Q: How can a binder grip a site where charged side chains and backbone groups sit among nonpolar patches? The target is a bacterial MarR family transcriptional regulator, and the binder is a 65-residue minibinder.

Target sequence: MSTSDHRIFSPTALHEPMMPSLGGMLGRVHRQWRTAITKAVTPLGITEARWTVMVHLSKLGEGCTQGALAADLCIEMPSLSRTLSQLEAQRLIERRSVDGDRRARSLWFTPAGIDCLRELEARIESVRQHLYRGLSDERLNALADSLGIIESNARQLIRPNEPEERSQ

Starting binder: STRRLRRIFDRLRIIRRAARELNEELRRLLRRGINPGRTRRMIRRVERIIRVLSRIVQGIFDRLI

Modelled complex:
């Protein structure tokens, strides 16, 4: 009698006794994290859409195009355009024309935008520190390592023939 | 320390912004035909610096934000 229980090797069977769904938990934690940031930055008059755009522009760097920013945010161009218009109306960003390409305008923080970004980043840092309470550096590093492994496995599943992304 | 890393992050972004402002000026010179060979070489060098700065900034971003 040669029977093997394929359920022993199911990812669901391996971790189901510990929690209902790791993927669901990760999504819920991420959304709550974003909500905590949005509440923390409410006194700055910045919605979730606007602080998200400012943070990603800071990451990509001033001078990037609207198209590059939309791709990084994984949102549609009309939605980004609305948020950028709101940020312009608040005088936090400006759009500069790129001569020779009427479709490519570059995105820049104004001086007020830079000051707002600093305050925003300070509040994001404060939220992170609060959320990390009760977790040792060892546990945080182990969590980050586990998430990195899961992400790498996900990338392999999505794009199996691409070279591994270099760590760091 | 997080405070030191934040300070480095801030300084690098200032330098990157300045480099991109410089490239905007260099592209204006190029459009005006001012020393086009030299101007193009300067733009390429500044773009390499911006790429290096961006890699470092993005790595720090992942640790701070």
């Amino acid at each position: 009698m040669s029977t093997s229980d394929h359920r022993i090797f199911s990812p669901t069977a391996l971790h189901e006794p510990m929690m209902p769904s790791l993927g669901g938990m990760l999504g819920r934690v991420h959304r709550q994290w974003r909500t905590a940031i949005t509440k923390a930055v409410t006194p700055l008059g910045i919605t979730e859409a606007r602080w998200t755009v400012m943070v990603h522009l800071s990451k990509l760097g001033e001078g990037c195009t609207q198209g590059a920013l939309a791709a990084d945010l994984c949102i549609e161009m009309p939605s980004l355009s609305r948020t950028l218009s709101q940020l312009e109306a608040q005088r936090l960003i400006e759009r500069r024309s790129v001569d020779g390409d009427r479709r490519a305008r570059s995105l820049w923080f104004t001086p007020a935008g830079i000051d707002c970004l600093r305050e925003l980043e300070a509040r994001i840092e404060s939220v992170r520190q609060h959320l990390y309470r009760g977790l040792s550096d060892e546990r945080l590093n182990a969590l980050a390592d586990s998430l990195g492994i899961i992400e790498s496995n996900a990338r392999q599943l999505i794009r199996p023939n691409e070279p591994e992304e270099r760590s760091q | 320390s997080t405070r030191r890393l934040r300070r480095i992050f801030d300084r690098l972004r200032i330098i990157r912004r300045a480099a991109r402002e410089l490239n905007e000026e260099l592209r204006r010179l190029l459009r005006r035909g001012i020393n086009p060979g030299r101007t193009r070489r300067m733009i390429r060098r500044v773009e390499r610096i911006i790429r290096v700065l961006s890699r470092i900034v993005q790595g720090i971003f992942d640790r701070l934000i």

A: It has to cover nonpolar surface while giving partners to any polar groups it shields from water. All structures and binding outcomes here are computed predictions, not experimental results.

Q: What does Q58→H do in the binder's second helix?

A: It is predicted to be advantageous and becomes the current lead. Glutamine rests against the target's K59. Histidine keeps that contact and adds a hydrogen bond to the K59 backbone, which may explain the gain.

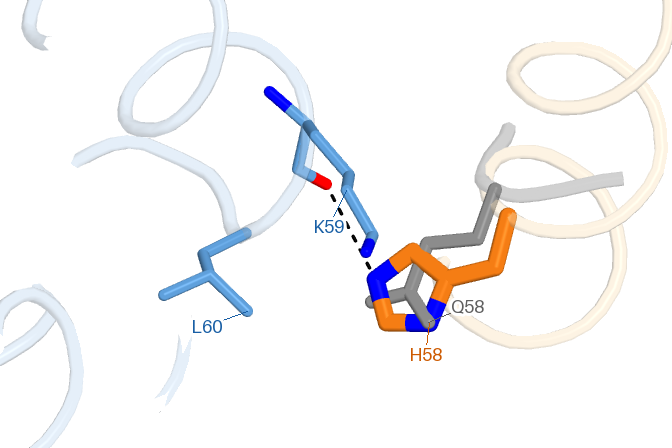
Q58→H beside target K59 and L60, with the old side chain gray, the new one orange and target residues blue. Each close-up shows one of several predicted models, with close polar atoms joined by dashes; the text counts only contacts that most of the models share.

Q: And N35→D, in the binder's loop?

A: It is predicted to be tolerated, with no gain, so the lead stays. Neither side chain makes lasting contact with the target.

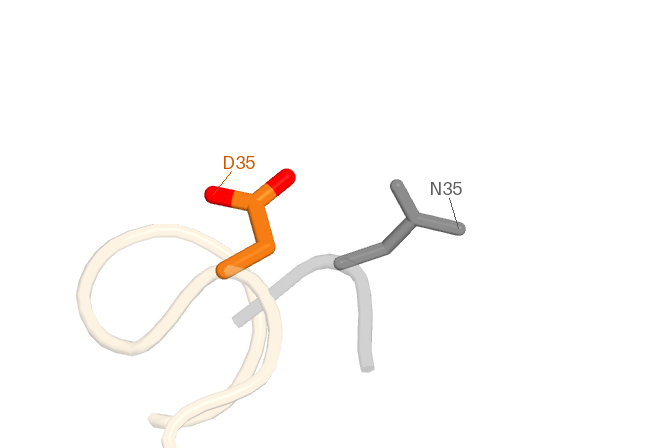
N35→D, with no target residue near enough to draw.

Q: What about R16→Q + I65→E, in the first helix and at the tail?

A: This candidate is far less likely to bind, by the model. In the lead, R16 hydrogen-bonds to the backbone of target S58, K59 and L60, while I65 grazes target V55 and R128. The candidate cannot be placed reliably, and neither replacement can be blamed alone.

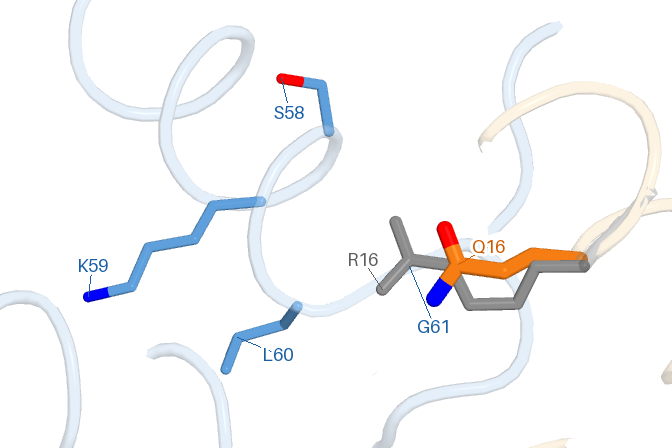
R16→Q, laid onto the earlier design's pose, with target S58, K59, L60 and G61.

Q: How does R20→I fare in the first helix?

A: It is predicted to be damaging. Isoleucine still lies against target W108, but its side chain cannot make arginine's hydrogen bond to the target's E62 backbone. Binder E24 also loses its hydrogen bond to W108. Nonpolar contact alone seems insufficient here.

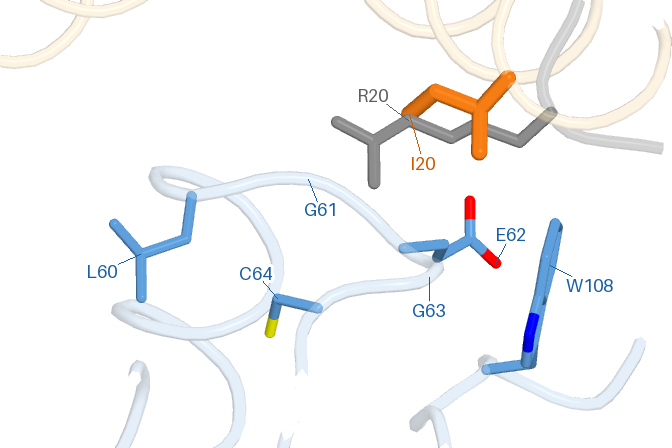
R20→I with target L60, G61, E62, G63, C64 and W108.

Q: What happens with R6→W + I65→F, near opposite ends of the chain?

A: The pair is more likely to bind, by the model, and joins H58 in the current lead. R6 forms a salt bridge with target E125 but sits near the like-charged R128. Tryptophan lies against target E121 and E125, hydrogen-bonding to the latter. F65 settles against target V55 and I124, where isoleucine made only glancing contact.

Binder D10 also stops crowding the target's acidic E121, though binder L64 loses a backbone hydrogen bond to R128. Better packing and less repulsion could both help, but the two replacements cannot be credited separately.

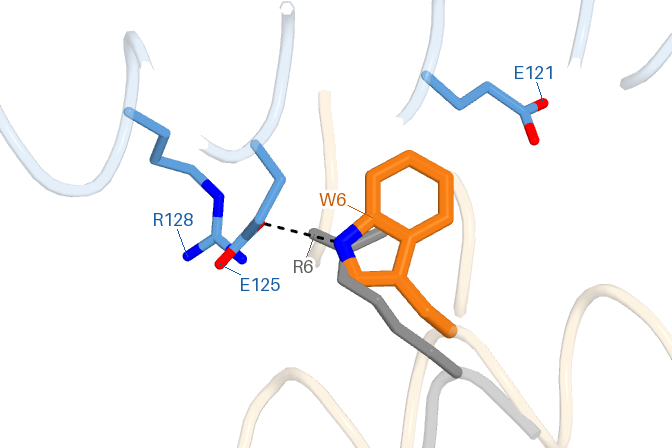
R6→W with target E121, E125 and R128.

Q: And G59→P, within the second helix?

A: It is predicted to be strongly advantageous and is carried into the lead. Neither residue has a steady target contact, so direct contacts do not explain this. Elsewhere, binder W6 leaves target E125 and gains L117 and R118, binder T2 gains a hydrogen bond to target E121, and binder R13 loses one to target S58. Proline restricts the backbone and may alter how the helices sit.

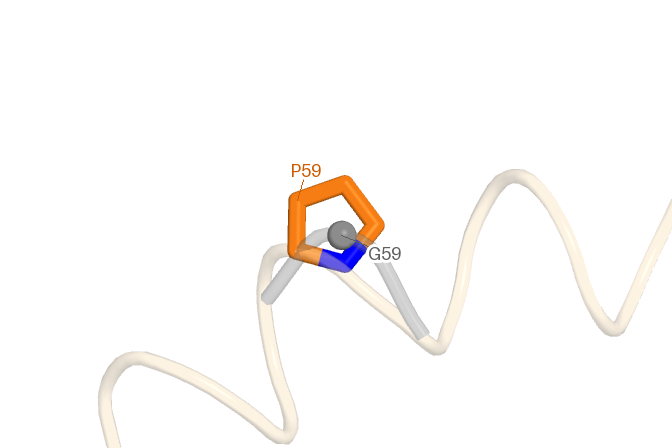
G59→P, with no target residue within drawing range.

Q: What does R13→Y do in the first helix?

A: It makes the design far less likely to bind, by the model. R13 touches target E62 and I114 and forms a salt bridge with E62. Tyrosine contacts target S58, E62 and F109, but offers E62 a hydrogen bond with no opposite charge. Binder W6 also loses target L117, so the cost may extend along the helix.

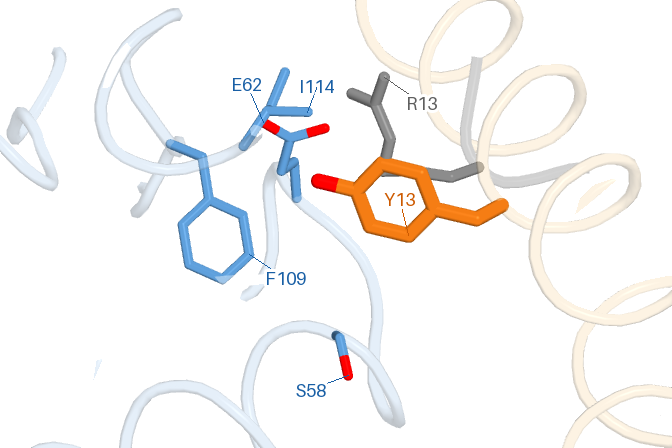
R13→Y with target S58, E62, F109 and I114.

Q: How about W6→F?

A: The replacement is predicted to be severely damaging. Tryptophan spans target L117, R118 and E121, whereas phenylalanine sits against E121 and E125. The smaller ring apparently cannot hold the position beside the nonpolar L117.

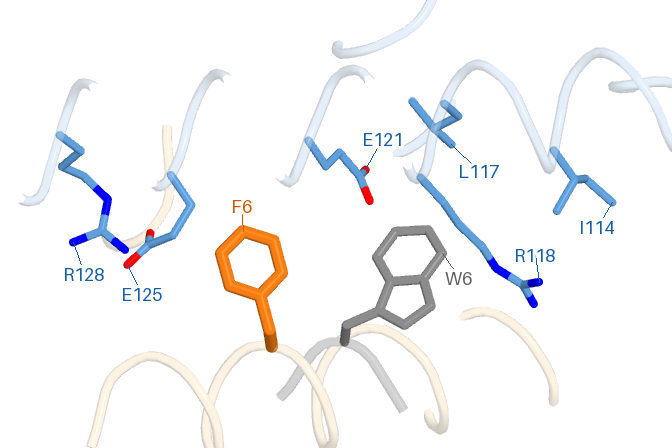
W6→F with target I114, L117, R118, E121, E125 and R128.

Q: And F9→S, a turn along the same helix?

A: By the model, this candidate is much less likely to bind. F9 leans on target S58, while serine finds no steady partner. The pose shifts and binder W6 loses target L117 and R118, suggesting that the F9 ring helps seat the helix.

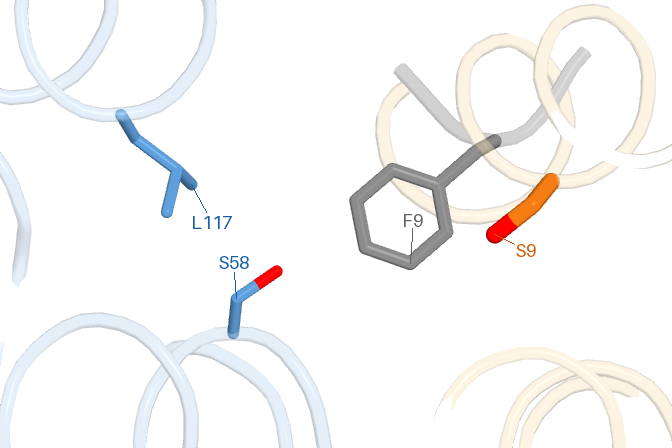
F9→S with target S58 and L117.

Q: What comes of R13→K?

A: It is predicted to be damaging. Lysine keeps the charge but pairs with target E121, giving up arginine's contacts with E62 and I114. Taken with tyrosine, this suggests that the position needs both arginine's charge and its long, flat-tipped shape.

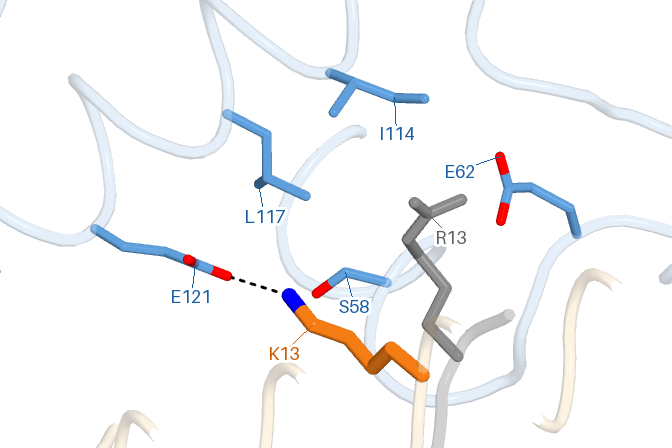
R13→K with target S58, E62, I114, L117 and E121.

Q: What about W6→Y?

A: It is far less likely to bind, by the model. Tyrosine touches and hydrogen-bonds to target E121, but the L117 and R118 contacts disappear and the pose shifts. As with phenylalanine, one ring seems a poor substitute for tryptophan's two.

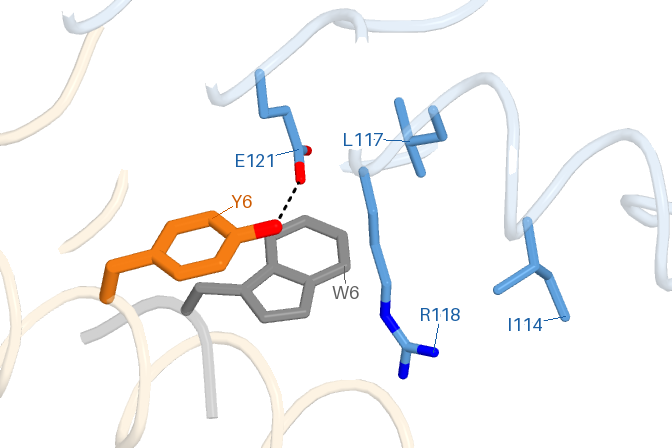
W6→Y with target I114, L117, R118 and E121.

Q: And T2→N, at the start of the first helix?

A: This is predicted to be tolerated, and the lead keeps threonine. T2 hydrogen-bonds to target E121 and touches E125, while asparagine hydrogen-bonds to both. Binder R3 comes near the target's positive R118, perhaps offsetting any benefit.

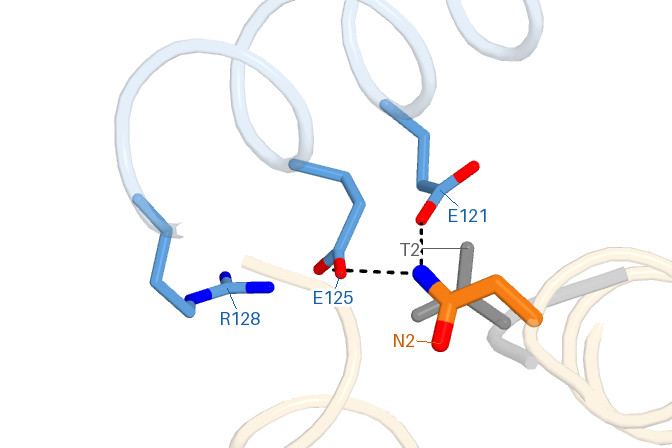
T2→N with target E121, E125 and R128.

Q: How does D10→S fare in that helix?

A: It is predicted to be highly damaging. D10 only brushes target I114 and serine has no lasting contact, which hardly explains so large an effect. Binder W6 loses target L117 and R118, so aspartate may support the arrangement indirectly.

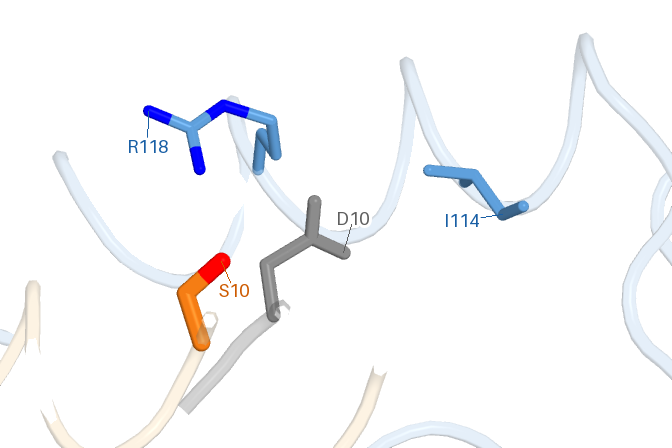
D10→S with target I114 and R118.

Q: What does R16→Y do?

A: The candidate is much less likely to bind, by the model, and has no dependable placement. Arginine can donate several hydrogen bonds, here to the backbone of target S58, K59 and L60 at a helix end. Tyrosine's single hydroxyl probably cannot reproduce that.

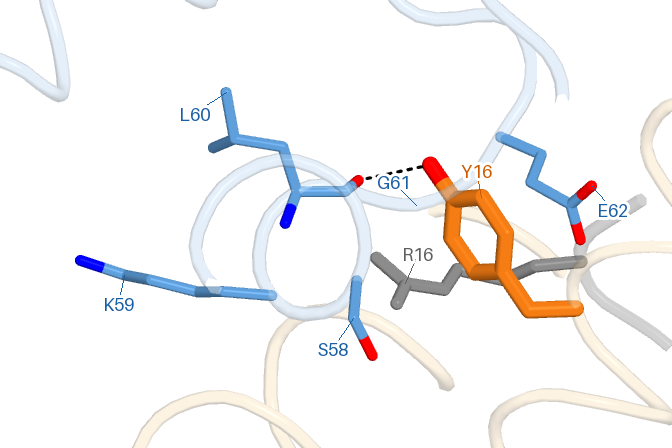
R16→Y with target S58, K59, L60, G61 and E62.

Q: And R20→N?

A: It is predicted to be tolerated, leaving the lead unchanged. Asparagine gives up backbone hydrogen bonds to target L60 and G61, but keeps the one to E62 and still touches G63 and W108. Isoleucine, in an earlier lead, lacks the E62 bond, so that bond may matter more than charge.

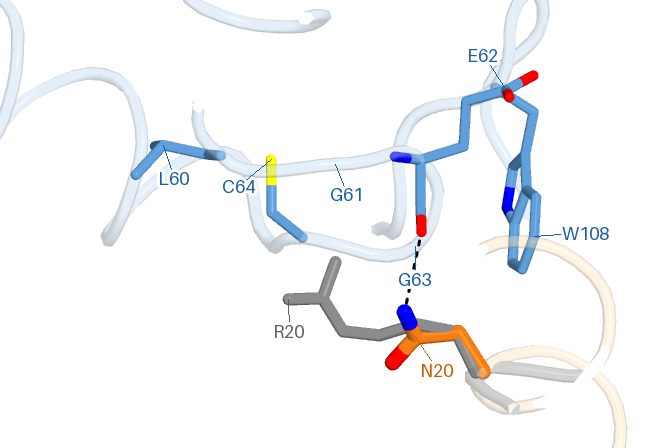
R20→N with target L60, G61, E62, G63, C64 and W108.

Q: What happens with H58→N + F61→W, in the second helix?

A: Together they are predicted to be severely damaging. In this lead H58 only skims target K59, as does asparagine. W61 keeps phenylalanine's contacts with target V55 and K59, adding H56 and a hydrogen bond to the V55 backbone. Yet binder W6 loses target L117 and R118. Local gains may come at the expense of overall fit, though neither replacement is isolated.

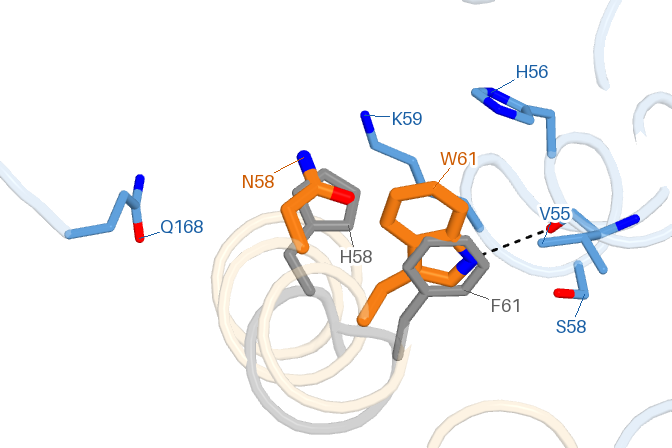
H58→N + F61→W with target V55, H56, S58, K59 and Q168.

Q: Which design is best overall?

A: The one carrying R6→W + Q58→H + G59→P + I65→F. By the model, it is far more likely to bind than the start, and its interface is predicted with confidence.

Final binder: STRRLWRIFDRLRIIRRAARELNEELRRLLRRGINPGRTRRMIRRVERIIRVLSRIVHPIFDRLF

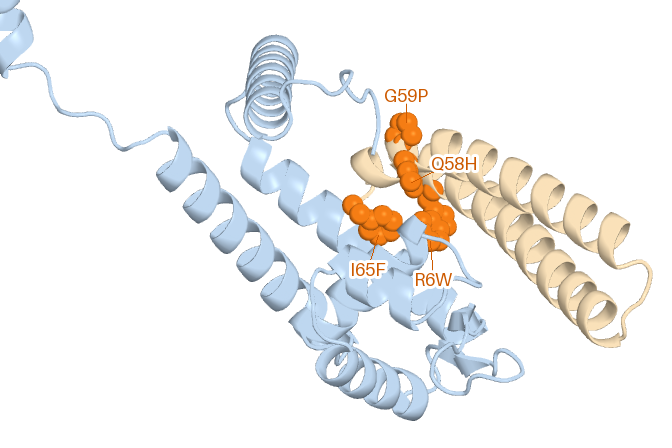
The whole final complex, with the target pale blue, the binder pale orange and side chains that differ from the start as orange spheres.

Q: What does this target want from a binder?

A: Along the first helix, the predictions favor tryptophan at 6 against target L117, R118 and E121, phenylalanine at 9 against target S58, and aspartate at 10. They favor arginine at 13 for target E62, arginine at 16 for the target backbone at S58 to L60, and a hydrogen-bond donor at 20 for the E62 backbone. Position 2 accepts threonine or asparagine. Binder R17, E21 and E24 surround target W108, though no candidate varies them.

Toward the other end, they favor histidine at 58, proline at 59, and phenylalanines at 61 and 65 around target V55. They disfavor single rings at 6, serine at 9 or 10, lysine at 13, tyrosine at 13 or 16, and isoleucine at 20. Several of these also pull binder W6 away from target L117, so the predictions favor preserving the whole fit over adding a local contact.